Client: What is the target?

Consultant: A sigma-70 family RNA polymerase sigma factor from Actinomycetota, a type of protein that directs bacterial RNA polymerase to promoters. All structures and binding effects discussed here are computed rather than measured.

Client: The target sequence is: MGRKVMGAGAKATQAQRLEESKLLQAVARGDMDALRRLYRSFERPLFSLGMRWLCDPQLAEELVQEVTFRIWRRAKSFDEARGAAGSWIFGVARNVASDLARARGRDPTPVADPPAREEPWDEDAAWRGWQLAQTLRRLSIQQQKVIELVYMVQMTQAEAAEVLGIPLGTVKTRLYHGLRRLRRELEGMGLMEEGRG

The starting binder is: MKEKLEEIYERLEDLSLKELFKESLEIIKEIASQSKNEDFEEYSISMFEALYQEFSASKDKDYLLNFVMAFIKILMDIIEFEEEEEE

Predicted complex (target, then binder):
Amino acid sequence: MGRKVMGAGAKATQAQRLEESKLLQAVARGDMDALRRLYRSFERPLFSLGMRWLCDPQLAEELVQEVTFRIWRRAKSFDEARGAAGSWIFGVARNVASDLARARGRDPTPVADPPAREEPWDEDAAWRGWQLAQTLRRLSIQQQKVIELVYMVQMTQAEAAEVLGIPLGTVKTRLYHGLRRLRRELEGMGLMEEGRG
Amino acid sequence: MKEKLEEIYERLEDLSLKELFKESLEIIKEIASQSKNEDFEEYSISMFEALYQEFSASKDKDYLLNFVMAFIKILMDIIEFEEEEEE
């Protein structure tokens, strides 16, 4: 039986987990600013997840809104001893997606590779995997463009420099910093330690 | 490195979507295991699986294969930078 466990044994940064837990506990106390800060960290990952599960941008927007609403109403039920805040939020998102699919008469289409859907999910690791997948969106737009041209379009660095109208040295610098940022994320070093460009 | 990427492409280009994921994951594990960092392989697998699910939404095998090759090349370049930063 070939079972794959996504992200088994991977550890999110301790600082990142602590900050998310602190924000969620503050939301439980009625702190609206904590909810806004938490929203900023989960909005884009949840929208991407909603697109995958529901295949409809309007429903994906509704997912993000409903998850935000349920966090506000249910944060008091979060128990740090039972799991990480990200895992709790991911669980809320799964329930919201299921509810939205039923309410609209839709069955969420599984667009992911079937083996990934047939394996047990570690919800905390899945949440971390989604946050890691958003790493490209955390890079500057200038870094993203260079990475897309060189890796997705398969241009040489000189060709990318010509297309972008920038010096070759600038292309090299943007690639280096972009790839170095990705490496730190892949090494478990969180954004909190790599906010500098 | 070009010869290795061409060999990888030939392994992947004619696979079904199901086999593409499995074979790509094995290649990702092999490459990522070359890093000296203990967490690199697990995080690379997690990131790949999440991105693969996003890109597979298109159901466009050629687009998905292009993404897989881009991800592999990025990992190889990251590991090369790691080696260059050692003294």

Where do they meet?

Consultant: Mainly on helices in the target's C-terminal half. The binder's third helix lies against target Leu132, Ala133 and Leu186, and its fourth against Tyr151, Met152, Leu179 and Leu182.

Client: How does binding shift, if at all, with I78P?

Consultant: Predicted binding shifts sharply downward. Binder Ile78, in the fourth helix, rests against target Leu182 and Arg183; with proline, no reliable complex emerges. Proline lacks a backbone amide hydrogen, so it probably distorts the helix while also giving up hydrophobic bulk.

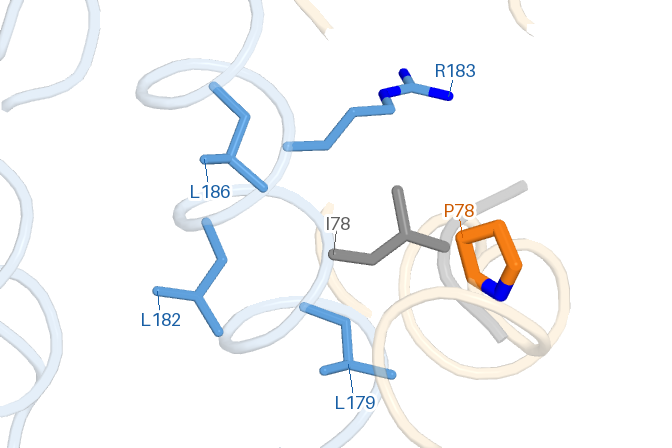
I78P on the earlier pose near target Leu179, Leu182, Arg183 and Leu186, with old side chains gray, new ones orange and target residues blue in all close-ups. These views use one predicted model apiece and draw its polar contacts as dashes; a bond that most other predictions lack is treated as absent in the text.

Client: Does F21N+K59W+F67M+K73V improve recognition of the target?

Consultant: No, predicted recognition is far worse, and the binder's placement becomes uncertain. Binder Phe67 and Lys73 originally touch target Met152 and Tyr151, while Phe21 and Lys59 have no consistent contact. Disturbing that patch or the binder's fold could be responsible.

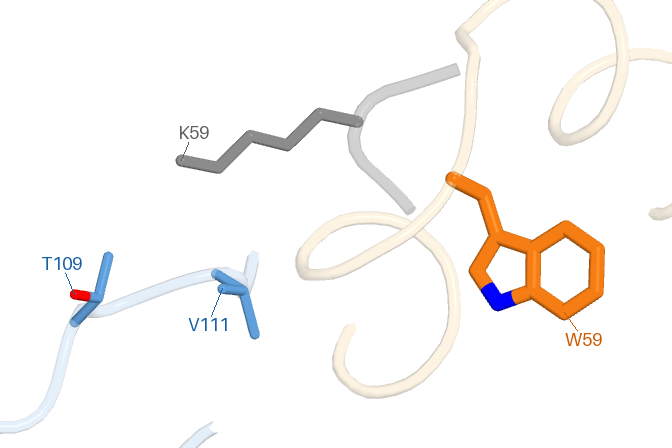
K59W on the earlier pose, with target Thr109 and Val111.

Client: Would F81M be a step backward?

Consultant: No, a large predicted step forward. In the fourth helix, binder Phe81 touches target Leu179, whereas Met81 also reaches Tyr176 and Arg180. A flexible hydrophobic chain likely fits this surface better than a rigid ring. The binder moves, and its Glu42 gains a salt bridge with target Arg128. This becomes the best design so far.

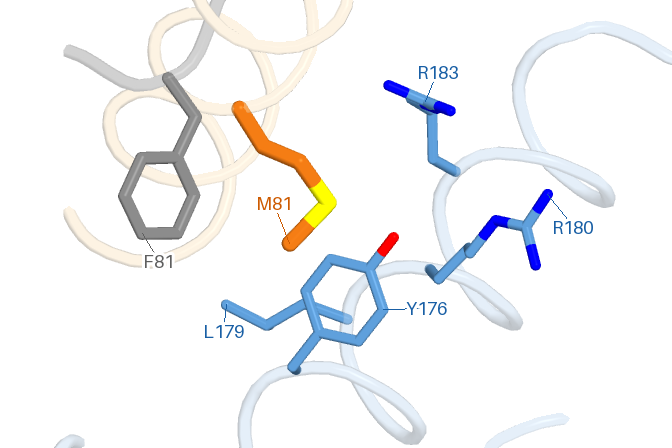
F81M with target Tyr176, Leu179, Arg180 and Arg183.

Client: On that design, which way does Y9E+N37D+Y43F shift binding?

Consultant: Far downward in the prediction, with no dependable pose. Binder Asn37 sits in a loop beside target Glu187, which aspartate might repel. Binder Tyr43, lying against target Arg128, Leu132, Leu186 and Gly188, loses its hydroxyl. Tyr9 is outside the interface, and no single cause stands out.

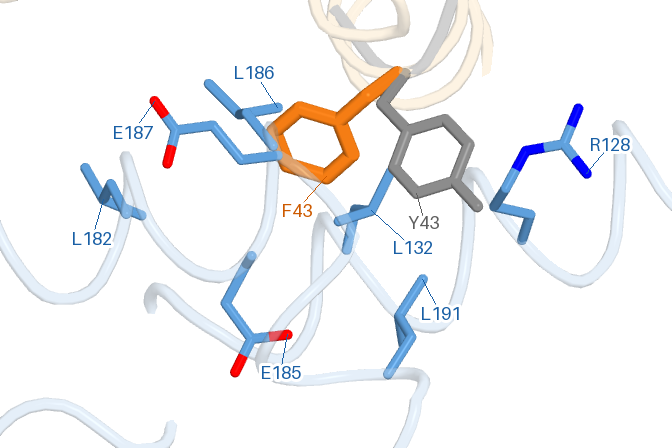
Y43F on the earlier pose, with target Arg128, Leu132, Leu186 and Glu187.

Client: Is the target recognized better with L5W+S44L+Q53Y?

Consultant: No, computed recognition worsens greatly, and the complex is left unresolved. Beforehand, binder Ser44 only grazes target Leu186, binder Gln53 grazes target Pro115, and Leu5 has no regular contact. Such light contacts explain little, though the larger side chains may crowd the fold or interface.

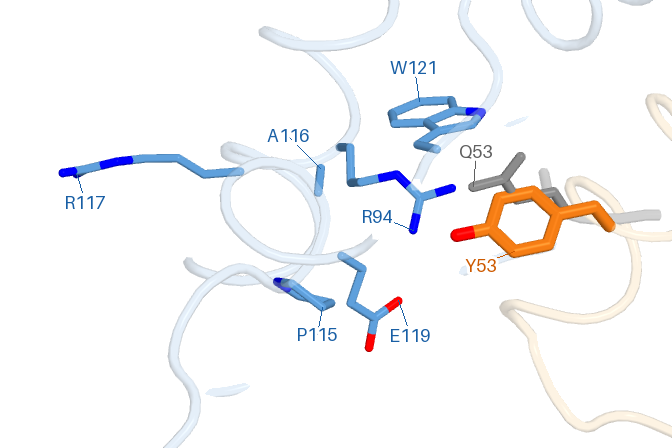
Q53Y with target Pro115, Arg117 and Trp121.

Client: Is Y43F+A50N+F67L a setback?

Consultant: Yes, predicted binding worsens greatly, in a different pose. Binder Phe43 stays by target Leu186 but leaves Arg128 and Leu132 for Glu187 and Leu191. Binder position 50 loses target Gly129, and position 67 loses target Met152. Both helices thus surrender contacts, perhaps because polar asparagine and smaller leucine fit poorly.

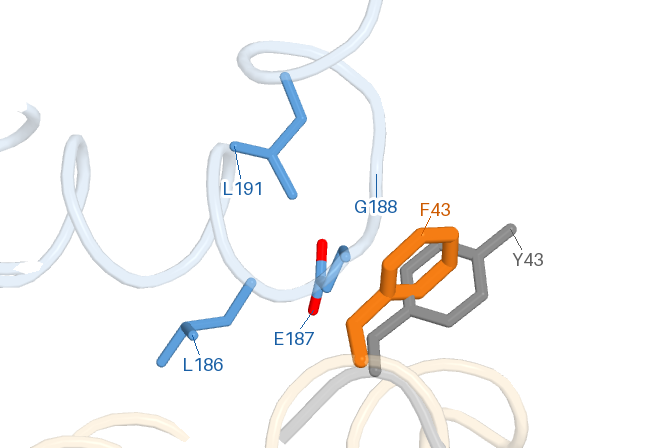
Y43F with the old binder laid onto the new pose, beside target Leu186, Glu187, Gly188 and Leu191.

Client: What happens to binding with D77Q?

Consultant: It is predicted to fall steeply, leaving no trustworthy pose. Binder Asp77, in the fourth helix, lies against target Tyr151 and hydrogen-bonds to it. Glutamine is longer and uncharged, so this lone mutation suggests the site needs aspartate's short reach, its charge, or both.

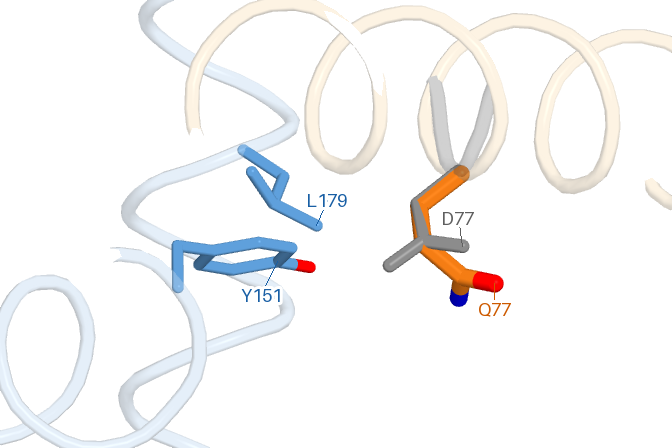
D77Q on the earlier pose, with target Tyr151 and Leu179.

Client: Does N37S+Y43N+A50Y improve recognition?

Consultant: Yes, predicted recognition improves. Binder Asn43 gives up target Arg128 and Gly188, but keeps Leu132 and Leu186 and hydrogen-bonds to the Leu186 backbone. Binder Ala50 touches just target Gly129; Tyr50 covers Trp130 and Ala133 too, plausibly because glycine leaves room for a ring. Binder Ser37 retains the contact with target Glu187.

As the pose adjusts, binder Lys18 pairs with target Glu118, and binder Leu51 leaves target Leu136. The mutations share the credit and carry forward in the best design so far.

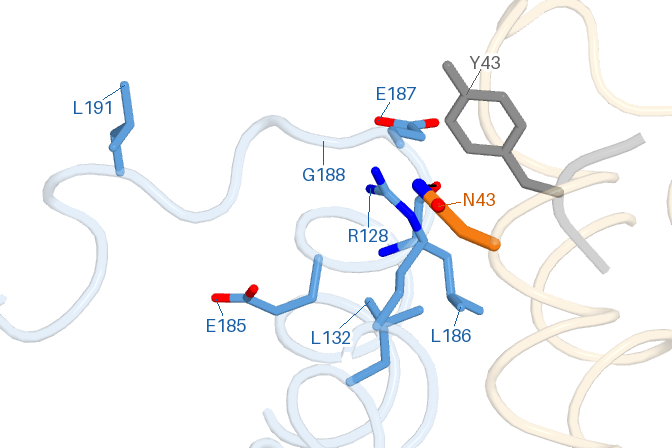
Y43N with target Arg128, Leu132, Leu186 and Gly188.

Client: Would K18E+N43D+E49R+E82D set the binder back?

Consultant: No, the prediction is more like standing still. Binder Glu18 loses the salt bridge to target Glu118, while binder Arg49 gains one to target Glu119. Binder Asp43 trades its backbone hydrogen bond for a salt bridge with target Arg128. Binder Asp82 leaves target Arg183 but remains near the like-charged Glu187, and binder Glu85 loses its bond to target Tyr176. Gains and losses may cancel, and these mutations are not kept.

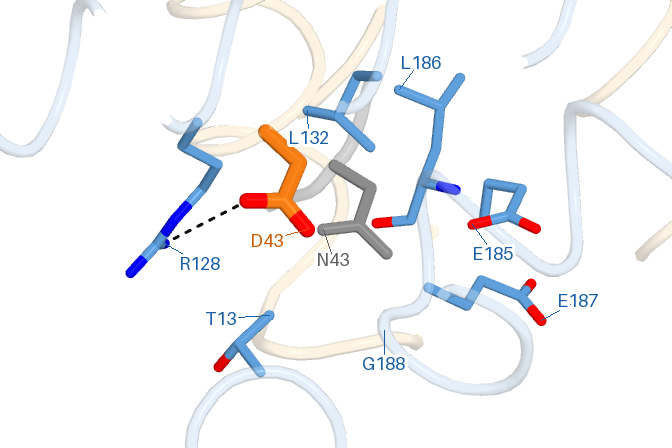
N43D with target Arg128, Leu132 and Leu186.

Client: How does binding respond to F40H+N43Y+Y50F+E54Q?

Consultant: It drops heavily in the prediction, with no convincing placement. Binder Phe40, against target Leu186, turns more polar, Asn43 with its backbone bond gives way to a ring, and Tyr50 loses its hydroxyl. Glu54 has no stable contact to lose. Tyrosine at 43 is tolerated in earlier designs, so the combination may be the problem.

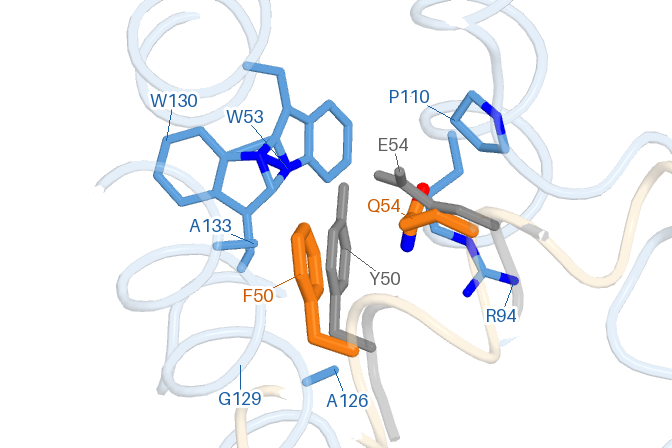
Y50F and E54Q on the earlier pose, with target Gly129, Trp130 and Ala133.

Client: Does F40Y+N43K+S46R give better recognition?

Consultant: No, it is predicted to be much poorer. Binder Tyr40 adds target Glu187 to its Leu186 contact, but binder Lys43 loses target Leu132 and the backbone bond. Binder Ser46 skims target Ala125, Arg128 and Gly129; Arg46 engages nothing consistently. The new positive charges may be unwelcome near Arg128. The binder also moves, separating its Lys18 from target Glu118 and its Met47 from target Ala133.

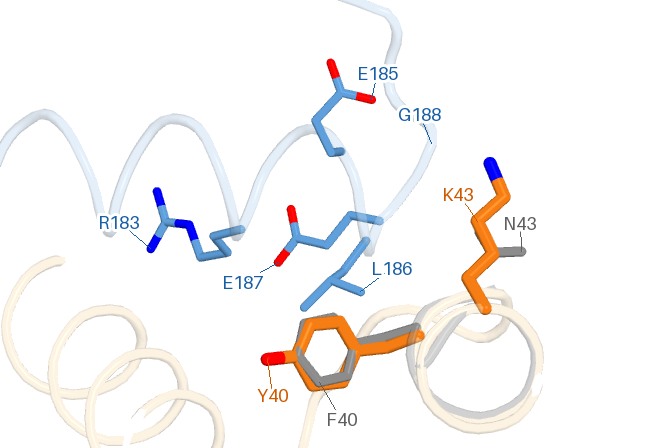
N43K and F40Y with the old binder laid onto the new pose, beside target Leu186 and Glu187.

Client: Is F40Y+E49F+A70R+D77E a step backward?

Consultant: Yes, a large predicted one, without a credible complex. Binder Ala70 nestles against target Tyr151 and Met152, where arginine may not fit. Glutamate at 77 keeps the charge but could overshoot Tyr151. Binder Phe40, by target Leu186, and the non-contacting Glu49 change too, so neither explanation is isolated.

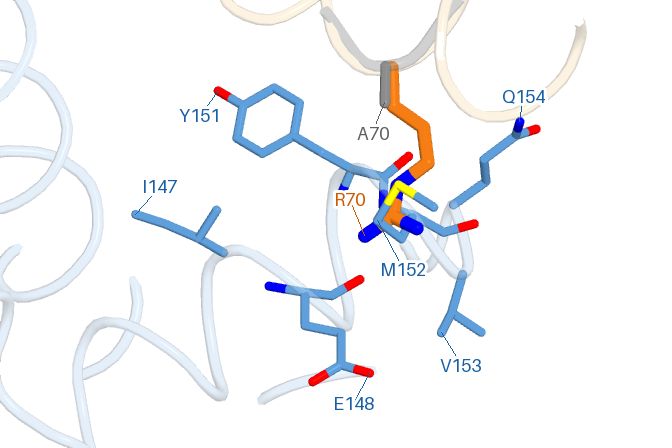
A70R on the earlier pose, with target Ile147, Tyr151 and Met152.

Client: Does binding shift with Q53N?

Consultant: Predicted binding hardly shifts, although the pose does. Binder Gln53, in the third helix, brushes target Arg117 and Trp121; the shorter asparagine has no lasting contact. That loop contact seems to contribute little, and Gln53 stays.

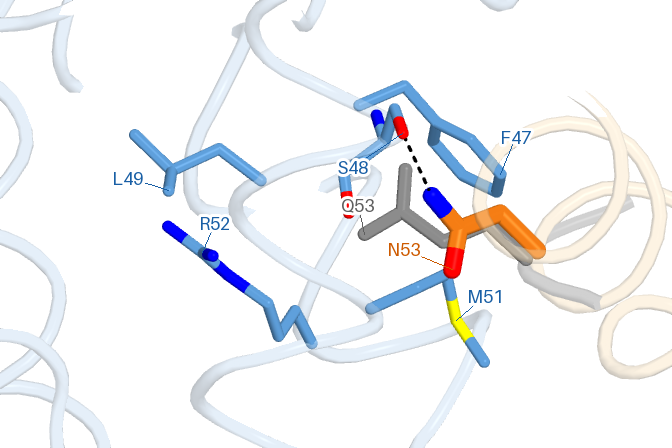
Q53N with the old binder laid onto the new pose, near target Ser48 and Arg52.

Client: Does K18Y+E54Y+N66F+M81Q enhance recognition?

Consultant: No, predicted recognition worsens. Binder Tyr18 loses the salt bridge with target Glu118. Binder Phe66 merely grazes target Gln154, forfeiting asparagine's hydrogen bonds to it and to the Met152 backbone. Binder Gln81 bonds to the backbones of target Tyr176 and Arg180 but leaves Leu179.

New contacts appear, binder Tyr54 with target Gln58, Ile78 with target Leu179 and Glu85 with target Arg180, but apparently fail to compensate.

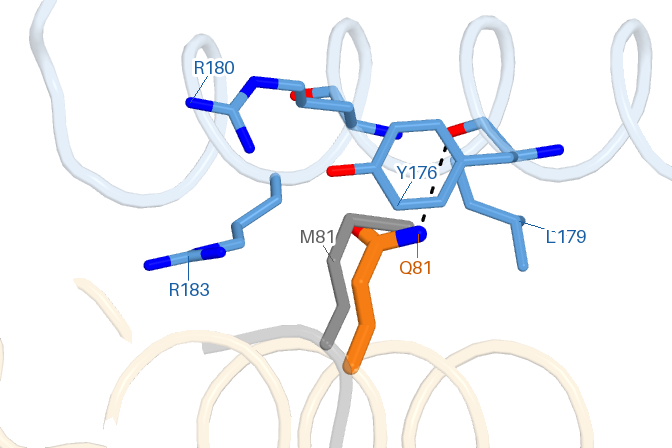
M81Q with target Tyr176, Leu179, Arg180 and Arg183.

Client: Would S46I+N66Q+E82M+E85D be a step backward?

Consultant: No, a predicted step forward, and it is kept. Binder Ile46 settles against target Arg128 and Leu132, which serine scarcely reaches. Binder Gln66 gives up target Gln154 but keeps the Met152 backbone bond and leans on that residue. Binder Met82 touches target Arg183 and Glu187 without glutamate's likely repulsion from the latter. Binder Asp85 retains the salt bridge to target Arg183 but loses Tyr176.

In the adjusted pose, binder Tyr63 gains target Met152 and Ile78 gains target Leu179, while Lys18 and Ser37 lose their partners. Added hydrophobic contact and less repulsion probably help, though the contributions cannot be separated.

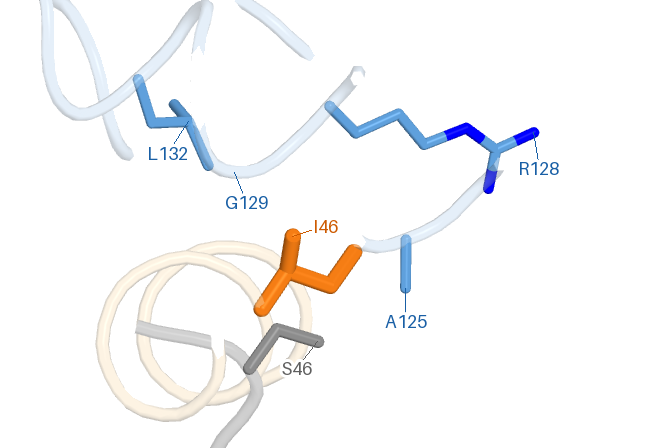
S46I with target Ala125, Arg128, Gly129 and Leu132.

Client: Which design is best overall?

Consultant: That one, carrying N37S+Y43N+S46I+A50Y+N66Q+F81M+E82M+E85D. It is predicted to bind far better than the start, with a confidently modelled interface.

Its sequence is: MKEKLEEIYERLEDLSLKELFKESLEIIKEIASQSKSEDFEENSIIMFEYLYQEFSASKDKDYLLQFVMAFIKILMDIIEMMEEDEE

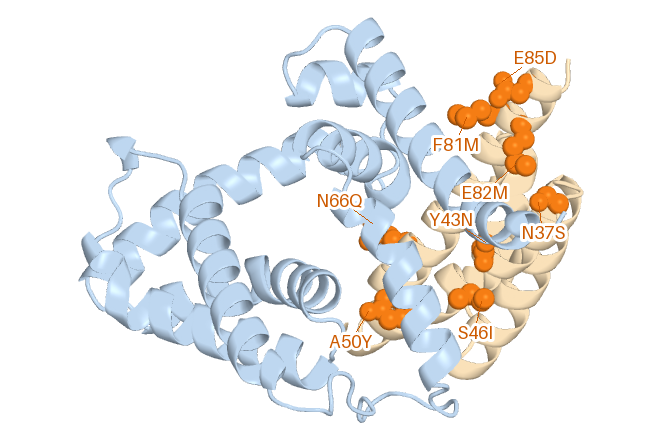
The whole final complex, target pale blue and binder pale orange, with side chains that differ from the start as orange spheres.

Client: What does this target want from a binder?

Consultant: The predictions favor a largely hydrophobic face on two helices, with well-placed polar groups. On the binder's fourth helix, single mutations give the clearest evidence: flexible Met81 against target Tyr176, Leu179 and Arg180, Asp77 bonded to target Tyr151, and no proline at 78. The favored design also sets Phe67, small Ala70, Ile74 and hydrogen-bonding Gln66 around target Tyr151 and Met152, with uncharged Met82 and acidic Asp85 by target Arg183.

On the third helix, where evidence comes mostly from combined mutations, they favor Phe40, Ile46 and Met47 over the target's Leu132 and Leu186 patch, a short polar residue at 43, and tyrosine at 50 over target Gly129. Salt bridges to the target's Glu118 loop look dispensable. The predictions argue against lengthening Asp77 and, more tentatively, against positive charges at 43 and 46, bulk at 70, replacing Phe67, or losing the hydrogen bond at 66.